Interviewer: The target is the addiction module toxin RelE, the toxin half of a bacterial toxin–antitoxin pair. What does its covered surface look like?

Designer: It is mostly helical, with small pieces of strand and loop at the edge. Leucines and a tyrosine form a greasy strip, and charged side chains of both signs surround it. The structures and the outcomes are both computed: each change is judged by how favorably a structure prediction model rates the interface, and nothing is measured.

Interviewer: Here are the two starting sequences.
Target, RelE: MYEAIFYDDPETGREPVREYLKGLGDRISGYIYGILLHIESNGQLPGFPLASHVEGAIWELRFHKQGIYPRILYATVVGARLILLEGFTKTTRETPDKHKKAAKNRLAEFLKRSENQKSLAKESKRHGKSKKKK
Binder, starting design: DLEAAFDSALRFLDGLNGPSVVAREAKKFLRRLYDEYRNSGGKDEDDDDLDDIKAFIAMIEKIAASRQ

A model of the two together, with the target as the first chain:
């Protein structure tokens, strides 16, 4: 069983992914929350085409609903947890560098917290290694 | 009936209670969908909105079954 966790800014308490989803409206956000609930209950990490490797330990969840292409950047952390780092609506073919940078900075901050040191799961790293030819 | 399906889905999400933020948000979404449907006087019965509600409930019921 997995748990999806919203990254929370340590200074403001804001949760960027939660705010992003709220901005999509009830239909699209409800659809995404249903899929997240399925990931939590499934007991397995999400795989292609729902999930794809982006860079380093950063992965993305890929959604499509009503002509909209939401993306959620995440990493897998120990204790069967997915930390949701950045949300955006894809308008280009590639993930913009600003979103990758935000996700990497947030993951780095999360891992520096004393309770989260060394919490990056090998499943996050292993997915990257298994896709080195991609 | 649709009301019974809503109640069943909400009870299942309550059973997942604990610290899951995703389950709480899914429950809020489901409640708002139901309130919206009731406020429309059932007009969504002939609309794609009703089909979306049923599909969401069916997804929750499938998740409940897969946890066996």
């Amino acid at each position: 069983m997995y748990e999806a966790i919203f990254y929370d800014d340590p200074e403001t308490g804001r949760e960027p992914v939660r705010e992003y989803l709220k901005g999509l409206g009830d239909r699209i956000s409800g659809y995404i929350y249903g899929i997240l609930l399925h990931i939590e209950s499934n007991g397995q990490l999400p795989g292609f085409p729902l999930a794809s490797h982006v860079e380093g330990a950063i992965w993305e969840l890929r959604f499509h609903k009503q002509g909209i292409y939401p993306r959620i950047l995440y990493a897998t952390v120990v204790g069967a947890r997915l930390i949701l780092l950045e949300g955006f609506t894809k308008t280009t073919r590639e993930t913009p560098d600003k979103h990758k940078k935000a996700a990497k900075n947030r993951l780095a901050e999360f891992l520096k917290r004393s309770e989260n040191q060394k919490s990056l799961a090998k499943e996050s790293k292993r997915h990257g290694k298994s896709k080195k030819k991609k | 009936d649709l009301e019974a399906a809503f109640d069943s889905a909400l009870r299942f999400l309550d059973g997942l209670n604990g610290p899951s933020v995703v389950a709480r948000e899914a429950k809020k979404f489901l409640r708002r969908l139901y309130d919206e449907y009731r406020n429309s006087g059932g007009k969504d019965e002939d609309d794609d909105d009703l089909d979306d509600i049923k599909a969401f409930i069916a997804m929750i019921e499938k998740i409940a079954a897969s946890r066996q």

Designer: The binder's second and third helices do most of the work. On helix 2, Val22 lies along target Tyr33, Leu36 and Leu37, Glu25 pairs with target Arg18, and Phe29 covers target Arg27 and Gly30. On helix 3, Asp49 and Asp52 face target Arg27, and Ile63 reaches target Leu37 and His38. This is the first incumbent.

Interviewer: The first variant carries R32V on helix 2 and R67M on helix 3. How does it fare?

Designer: The pair is predicted to be tolerated, with no real shift, so the incumbent stays. Arg32 had a salt bridge to target Asp26, and Val32 has no steady contact. Met67 trades target Met1 for target Ser41. Binder Glu36 also picks up a salt bridge to target Arg27, which may offset the lost charge pair.

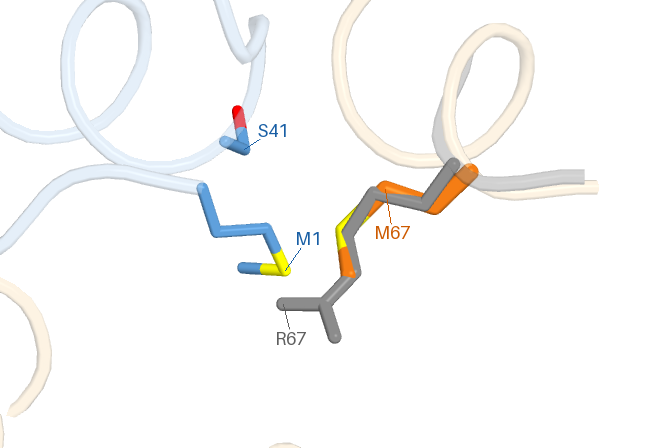
Close-up of R67M, with the old side chain in gray, the new one in orange, and target Met1 and Ser41 in blue. Throughout, dashed lines are the polar contacts of just the one model drawn; the text counts only contacts that most of the models share.

Interviewer: Next come three changes on helix 2, V22T, E25R and R32E, with D49S on helix 3.

Designer: The predicted effect is negative, and the incumbent stays. Val22 had the greasy strip, and the other three each had a salt bridge: Glu25 to target Arg18, Arg32 to target Asp26, Asp49 to target Arg27. The variant's interface isn't modelled reliably enough to describe new contacts. A likely reason is charge, since E25R and R32E each put like charge where a pair had been, but the four changes can't be separated.

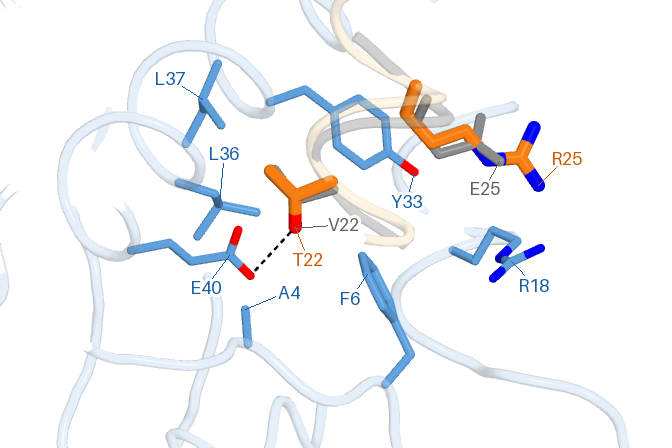
Close-up of V22T and E25R, with target Ala4, Phe6, Arg18, Tyr33, Leu36, Leu37 and Glu40.

Interviewer: What about F29Y, R32E and D35R on helix 2, together with D52E on helix 3?

Designer: Computed affinity is essentially unchanged, and nothing is carried forward. Tyr29 keeps all of Phe29's contacts, with target Asp26, Arg27 and Gly30. Glu52 keeps the salt bridge to target Arg27, as expected of another acid. Glu32 now sits near target Asp26, acid beside acid, yet the variant holds level. Residue 35 has no steady contact either way.

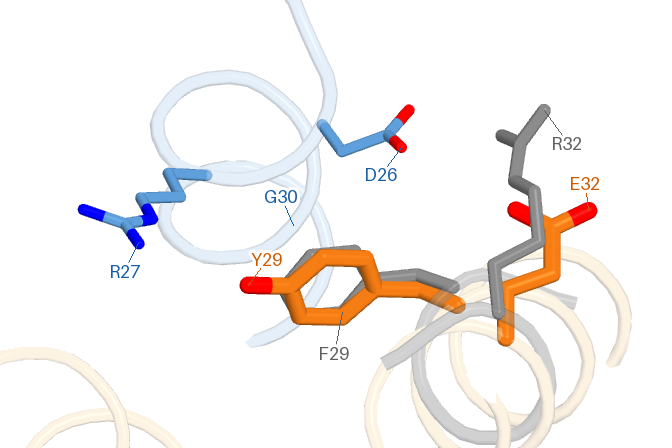
Close-up of F29Y and R32E, with target Asp26, Arg27 and Gly30.

Interviewer: Then L16K, in the loop before helix 2, and E25G on helix 2.

Designer: This variant is computed to be unfavorable, so the incumbent stands. Leu16 had only a marginal contact with target Leu37. Glu25 had more to lose: its salt bridge to target Arg18 and its contact with target Tyr33. Glycine has no side chain to supply either, which probably matters, though L16K may contribute and the new interface isn't predicted with confidence.

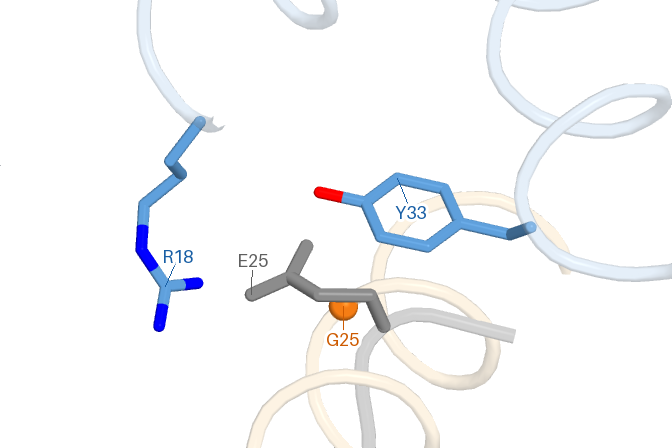
Close-up of E25G, with target Arg18 and Tyr33.

Interviewer: Four more changes arrive together: E25D and F29M on helix 2, D52Q and R67E on helix 3.

Designer: They are predicted to be tolerated as a set, neither better nor worse, and the incumbent stays. Asp25 keeps the charge, the salt bridge to target Arg18 and the contact with target Tyr33. Met29 still covers target Asp26 but shifts to target Ser29 and Tyr33. Gln52 swaps its salt bridge for a hydrogen bond to the backbone of target Arg27. Glu67 loses target Met1 and finds nothing steady.

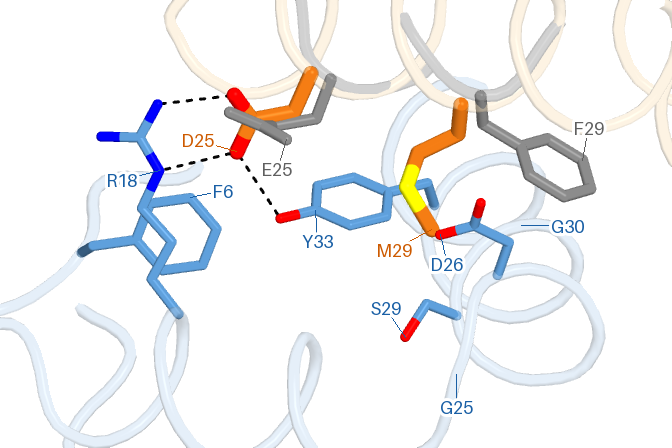
Close-up of F29M and E25D, with target Phe6, Arg18, Gly25, Asp26, Ser29, Gly30 and Tyr33.

Interviewer: Now S20G, in the loop leading into helix 2, and I63T, near the end of helix 3.

Designer: A large predicted gain, and both changes enter the incumbent. Ser20 gives up a hydrogen bond to target Glu40, and Gly20 has no steady contact. Thr63 keeps target Leu37 and His38, drops Ser41, and adds a hydrogen bond to His38. A small side chain with a polar group plausibly suits a spot between a leucine and a histidine. Still, the two changes came together, so neither can claim the gain.

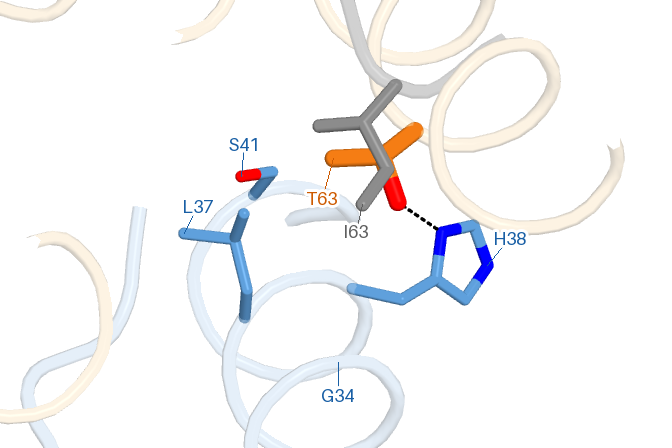
Close-up of I63T, with target Gly34, Leu37, His38 and Ser41.

Interviewer: A single change follows on helix 2: A26V.

Designer: It is expected to enhance affinity, and Val26 joins the incumbent. Ala26 only grazed target Tyr33 and Leu37, whereas Val26 sits firmly against both. The likely reason is size: a larger greasy side chain covers more of a greasy patch. With nothing else altered, the predicted gain belongs to this change.

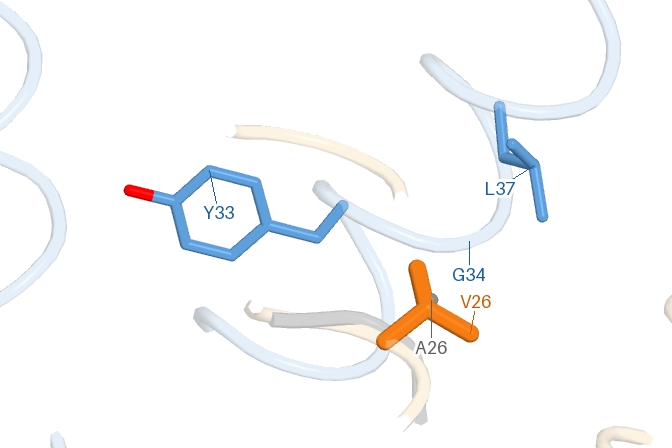
Close-up of A26V, with target Tyr33, Gly34 and Leu37.

Interviewer: Next, E25R and L33M on helix 2, with F56W and K62R on helix 3.

Designer: The group is predicted to be strongly damaging, and the incumbent stays. Arg25 still touches target Arg18 and Tyr33, but positive now faces positive, which probably hurts. Met33 loses target Arg27. Trp56 keeps target Tyr31, leaves Gly34, and gains Gly30, including a hydrogen bond to its backbone. Arg62 has no steady contact. How the loss divides among the four is unknown.

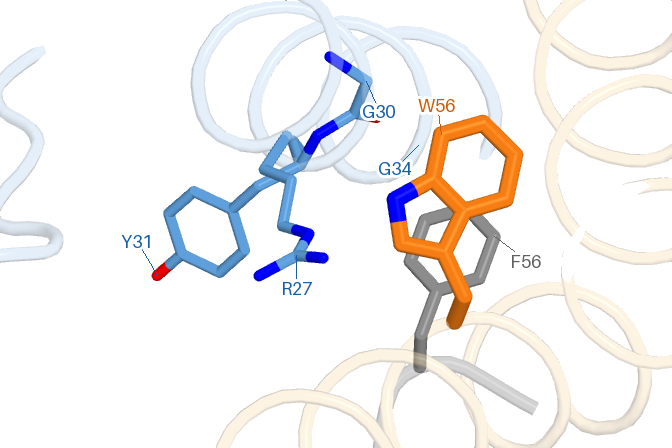
Close-up of F56W, with target Arg27, Gly30, Tyr31 and Gly34.

Interviewer: Then V22A, alone, on helix 2.

Designer: A large predicted loss, and Val22 is retained. Valine touches target Phe6, Tyr33, Leu36, Leu37 and Glu40, while Ala22 keeps only the two leucines. The smaller side chain probably leaves part of the greasy strip uncovered.

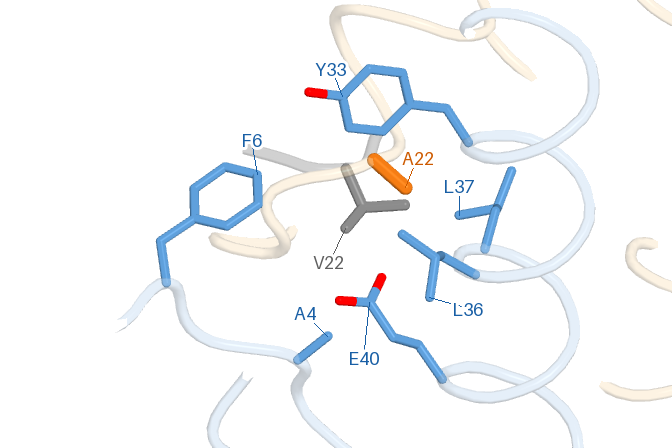
Close-up of V22A, with target Ala4, Phe6, Tyr33, Leu36, Leu37 and Glu40.

Interviewer: Four changes again: G20S in the loop, V21T on helix 2, D52E and M59L on helix 3.

Designer: The predicted effect is positive, and all four are carried forward, which returns residue 20 to its original serine. Ser20 only grazes target Glu40. Thr21 keeps target Phe6 but leaves Arg18. Asp52 had been paired with target Lys65, and Glu52 pairs with Arg27 instead. Leu59 holds target Gly34 and Ile35 and adds His38. That extra greasy contact may help, but no single change can be credited.

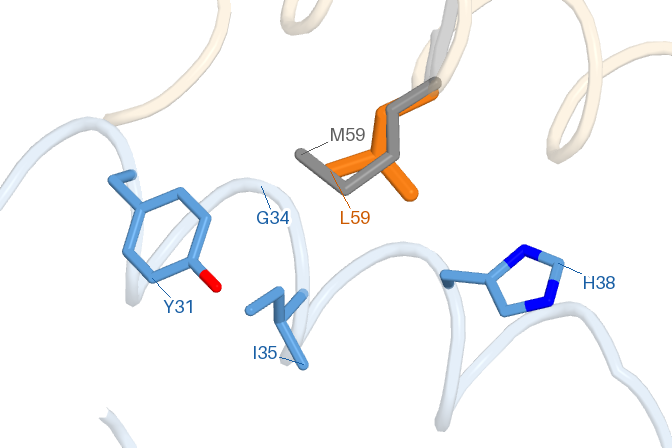
Close-up of M59L, with target Tyr31, Gly34, Ile35 and His38.

Interviewer: Against that incumbent, S20K in the loop, E25M and V26Y on helix 2, and K62S on helix 3?

Designer: Together they are expected to reduce affinity sharply, so none is kept. Glu25 had its salt bridge to target Arg18, Val26 its place against target Tyr33 and Leu37, and Lys62 a contact with target His38. Uncharged Met25 can't form that salt bridge, a plausible part of the loss. The new interface isn't modelled confidently, so the shares stay open.

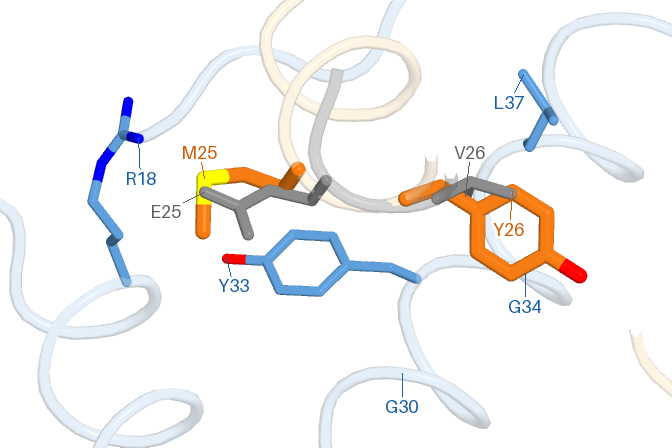
Close-up of V26Y and E25M, with target Arg18, Gly30, Tyr33, Gly34 and Leu37.

Interviewer: F29Y returns, this time by itself on helix 2.

Designer: It is predicted to be tolerated, level with the incumbent, which keeps Phe29. Tyr29 again touches target Asp26, Arg27 and Gly30. Some neighbors lose contacts, including Glu36's salt bridge to target Arg27, with no visible cost. The likely reason is that both side chains are large aromatic rings.

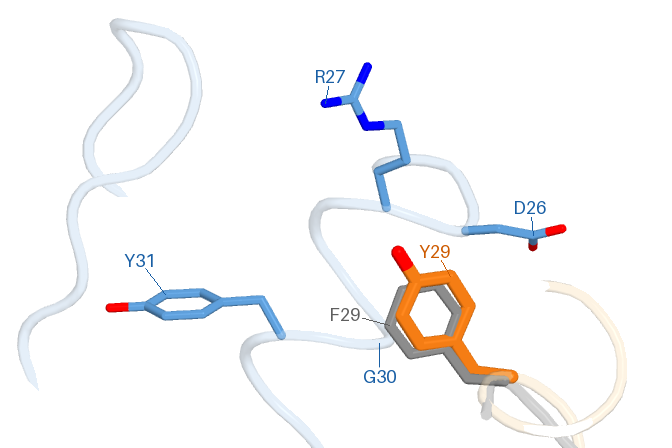
Close-up of F29Y, with target Asp26, Arg27, Gly30 and Tyr31.

Interviewer: And R32Q, also alone on helix 2?

Designer: No meaningful predicted change, so Arg32 stays. The salt bridge to target Asp26 becomes a hydrogen bond, and the side chain still rests against that residue. Glutamine is polar enough to keep a link without the charge.

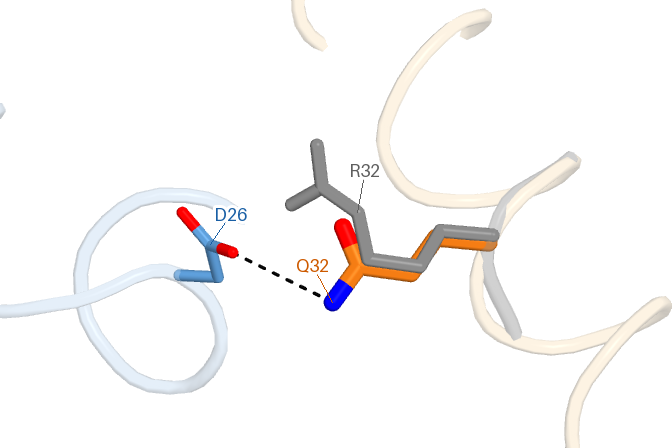
Close-up of R32Q, with target Asp26.

Interviewer: Next, L13V on helix 1, V22K and F29L on helix 2, and S66N on helix 3.

Designer: The set is computed to be neutral, and the incumbent holds. Lys22 loses target Phe6 but keeps Tyr33, Leu36 and Leu37, pairs with Glu40, and hydrogen-bonds to the backbone of Ala4. Its long chain and positive charge may make up for the lost valine. Leu29 keeps target Arg27 and Gly30 and swaps Asp26 for Tyr31. Asn66 gains hydrogen bonds to Ser41 and Asn42, while Val13 has no steady contact. Glu25 loses its salt bridge to Arg18, so gains and losses are mixed.

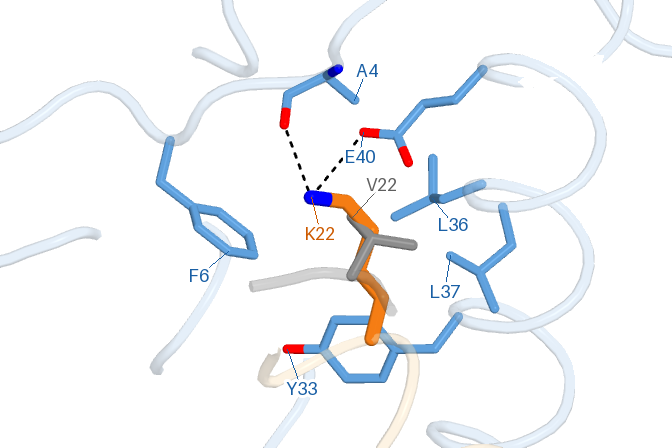
Close-up of V22K, with target Ala4, Phe6, Tyr33, Leu36, Leu37 and Glu40.

Interviewer: V22A comes back, now with L59I on helix 3.

Designer: The pair is predicted to be damaging, and neither change is kept. Ala22 again holds only target Leu36 and Leu37. Ile59 keeps target Gly34, loses Ile35 and His38, and meets Tyr31. Lost greasy contact at both positions is a reasonable explanation, though the shares are unclear.

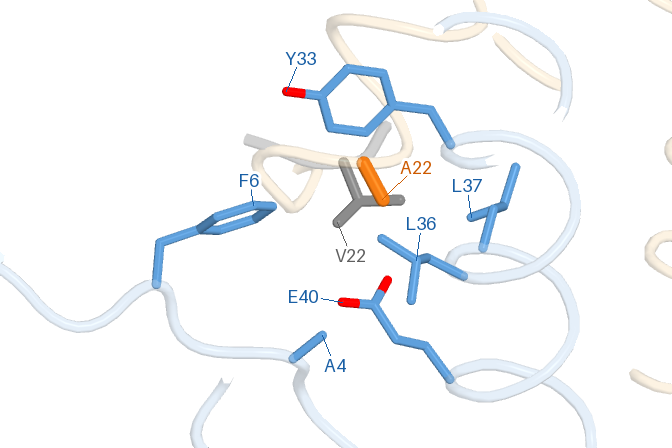
Close-up of V22A, made alongside L59I, with target Ala4, Phe6, Tyr33, Leu36, Leu37 and Glu40.

Interviewer: And V22A with K62A, on helices 2 and 3?

Designer: This one comes out level with the incumbent, which is unchanged. Ala22 loses the same contacts as before, and Ala62 only brushes target His38. Ser66 gains a hydrogen bond to the backbone of target Ser41, but the contacts don't really explain why V22A costs nothing here.

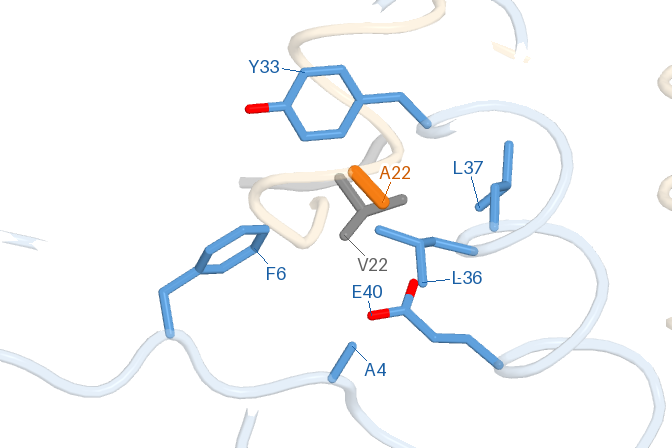
Close-up of V22A, made alongside K62A, with target Ala4, Phe6, Tyr33, Leu36, Leu37 and Glu40.

Interviewer: So which design finishes best?

Designer: The one with V21T, A26V, D52E, M59L and I63T relative to the start. It is predicted to be far better than the starting design, though whether it binds is unknown.
Final design: DLEAAFDSALRFLDGLNGPSTVAREVKKFLRRLYDEYRNSGGKDEDDDDLDEIKAFIALIEKTAASRQ

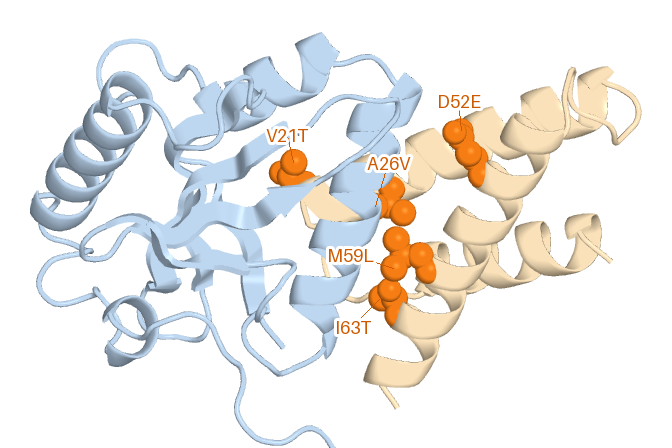
The whole final complex, with the target in pale blue, the binder in pale orange, and the side chains that differ from the start as orange spheres.

Interviewer: What does this target want from a binder?

Designer: The predictions favor a greasy center ringed by matched charges. Position 26 gives the clearest lesson: valine beats alanine against target Tyr33 and Leu37. Position 22 favors a side chain with reach, such as valine. Alanine there is costly alone but not beside K62A, and lysine passes within a group, so that rule is soft.

Position 25 favors an acid facing target Arg18. Aspartate is tolerated in a group, while every group carrying arginine, glycine or methionine there does worse. Acids at 49 and 52 suit target Arg27, although glutamine at 52 is tolerated in company.

Position 29 needs bulk: phenylalanine and tyrosine are interchangeable, and methionine and leucine pass within groups. Leucine at 59 and threonine at 63 belong to improved sets, without proof of their own shares. Positions 32 and 67 look forgiving.

What to avoid, as far as the predictions go, is positive charge beside target Arg18 and shrinking several greasy contacts at once.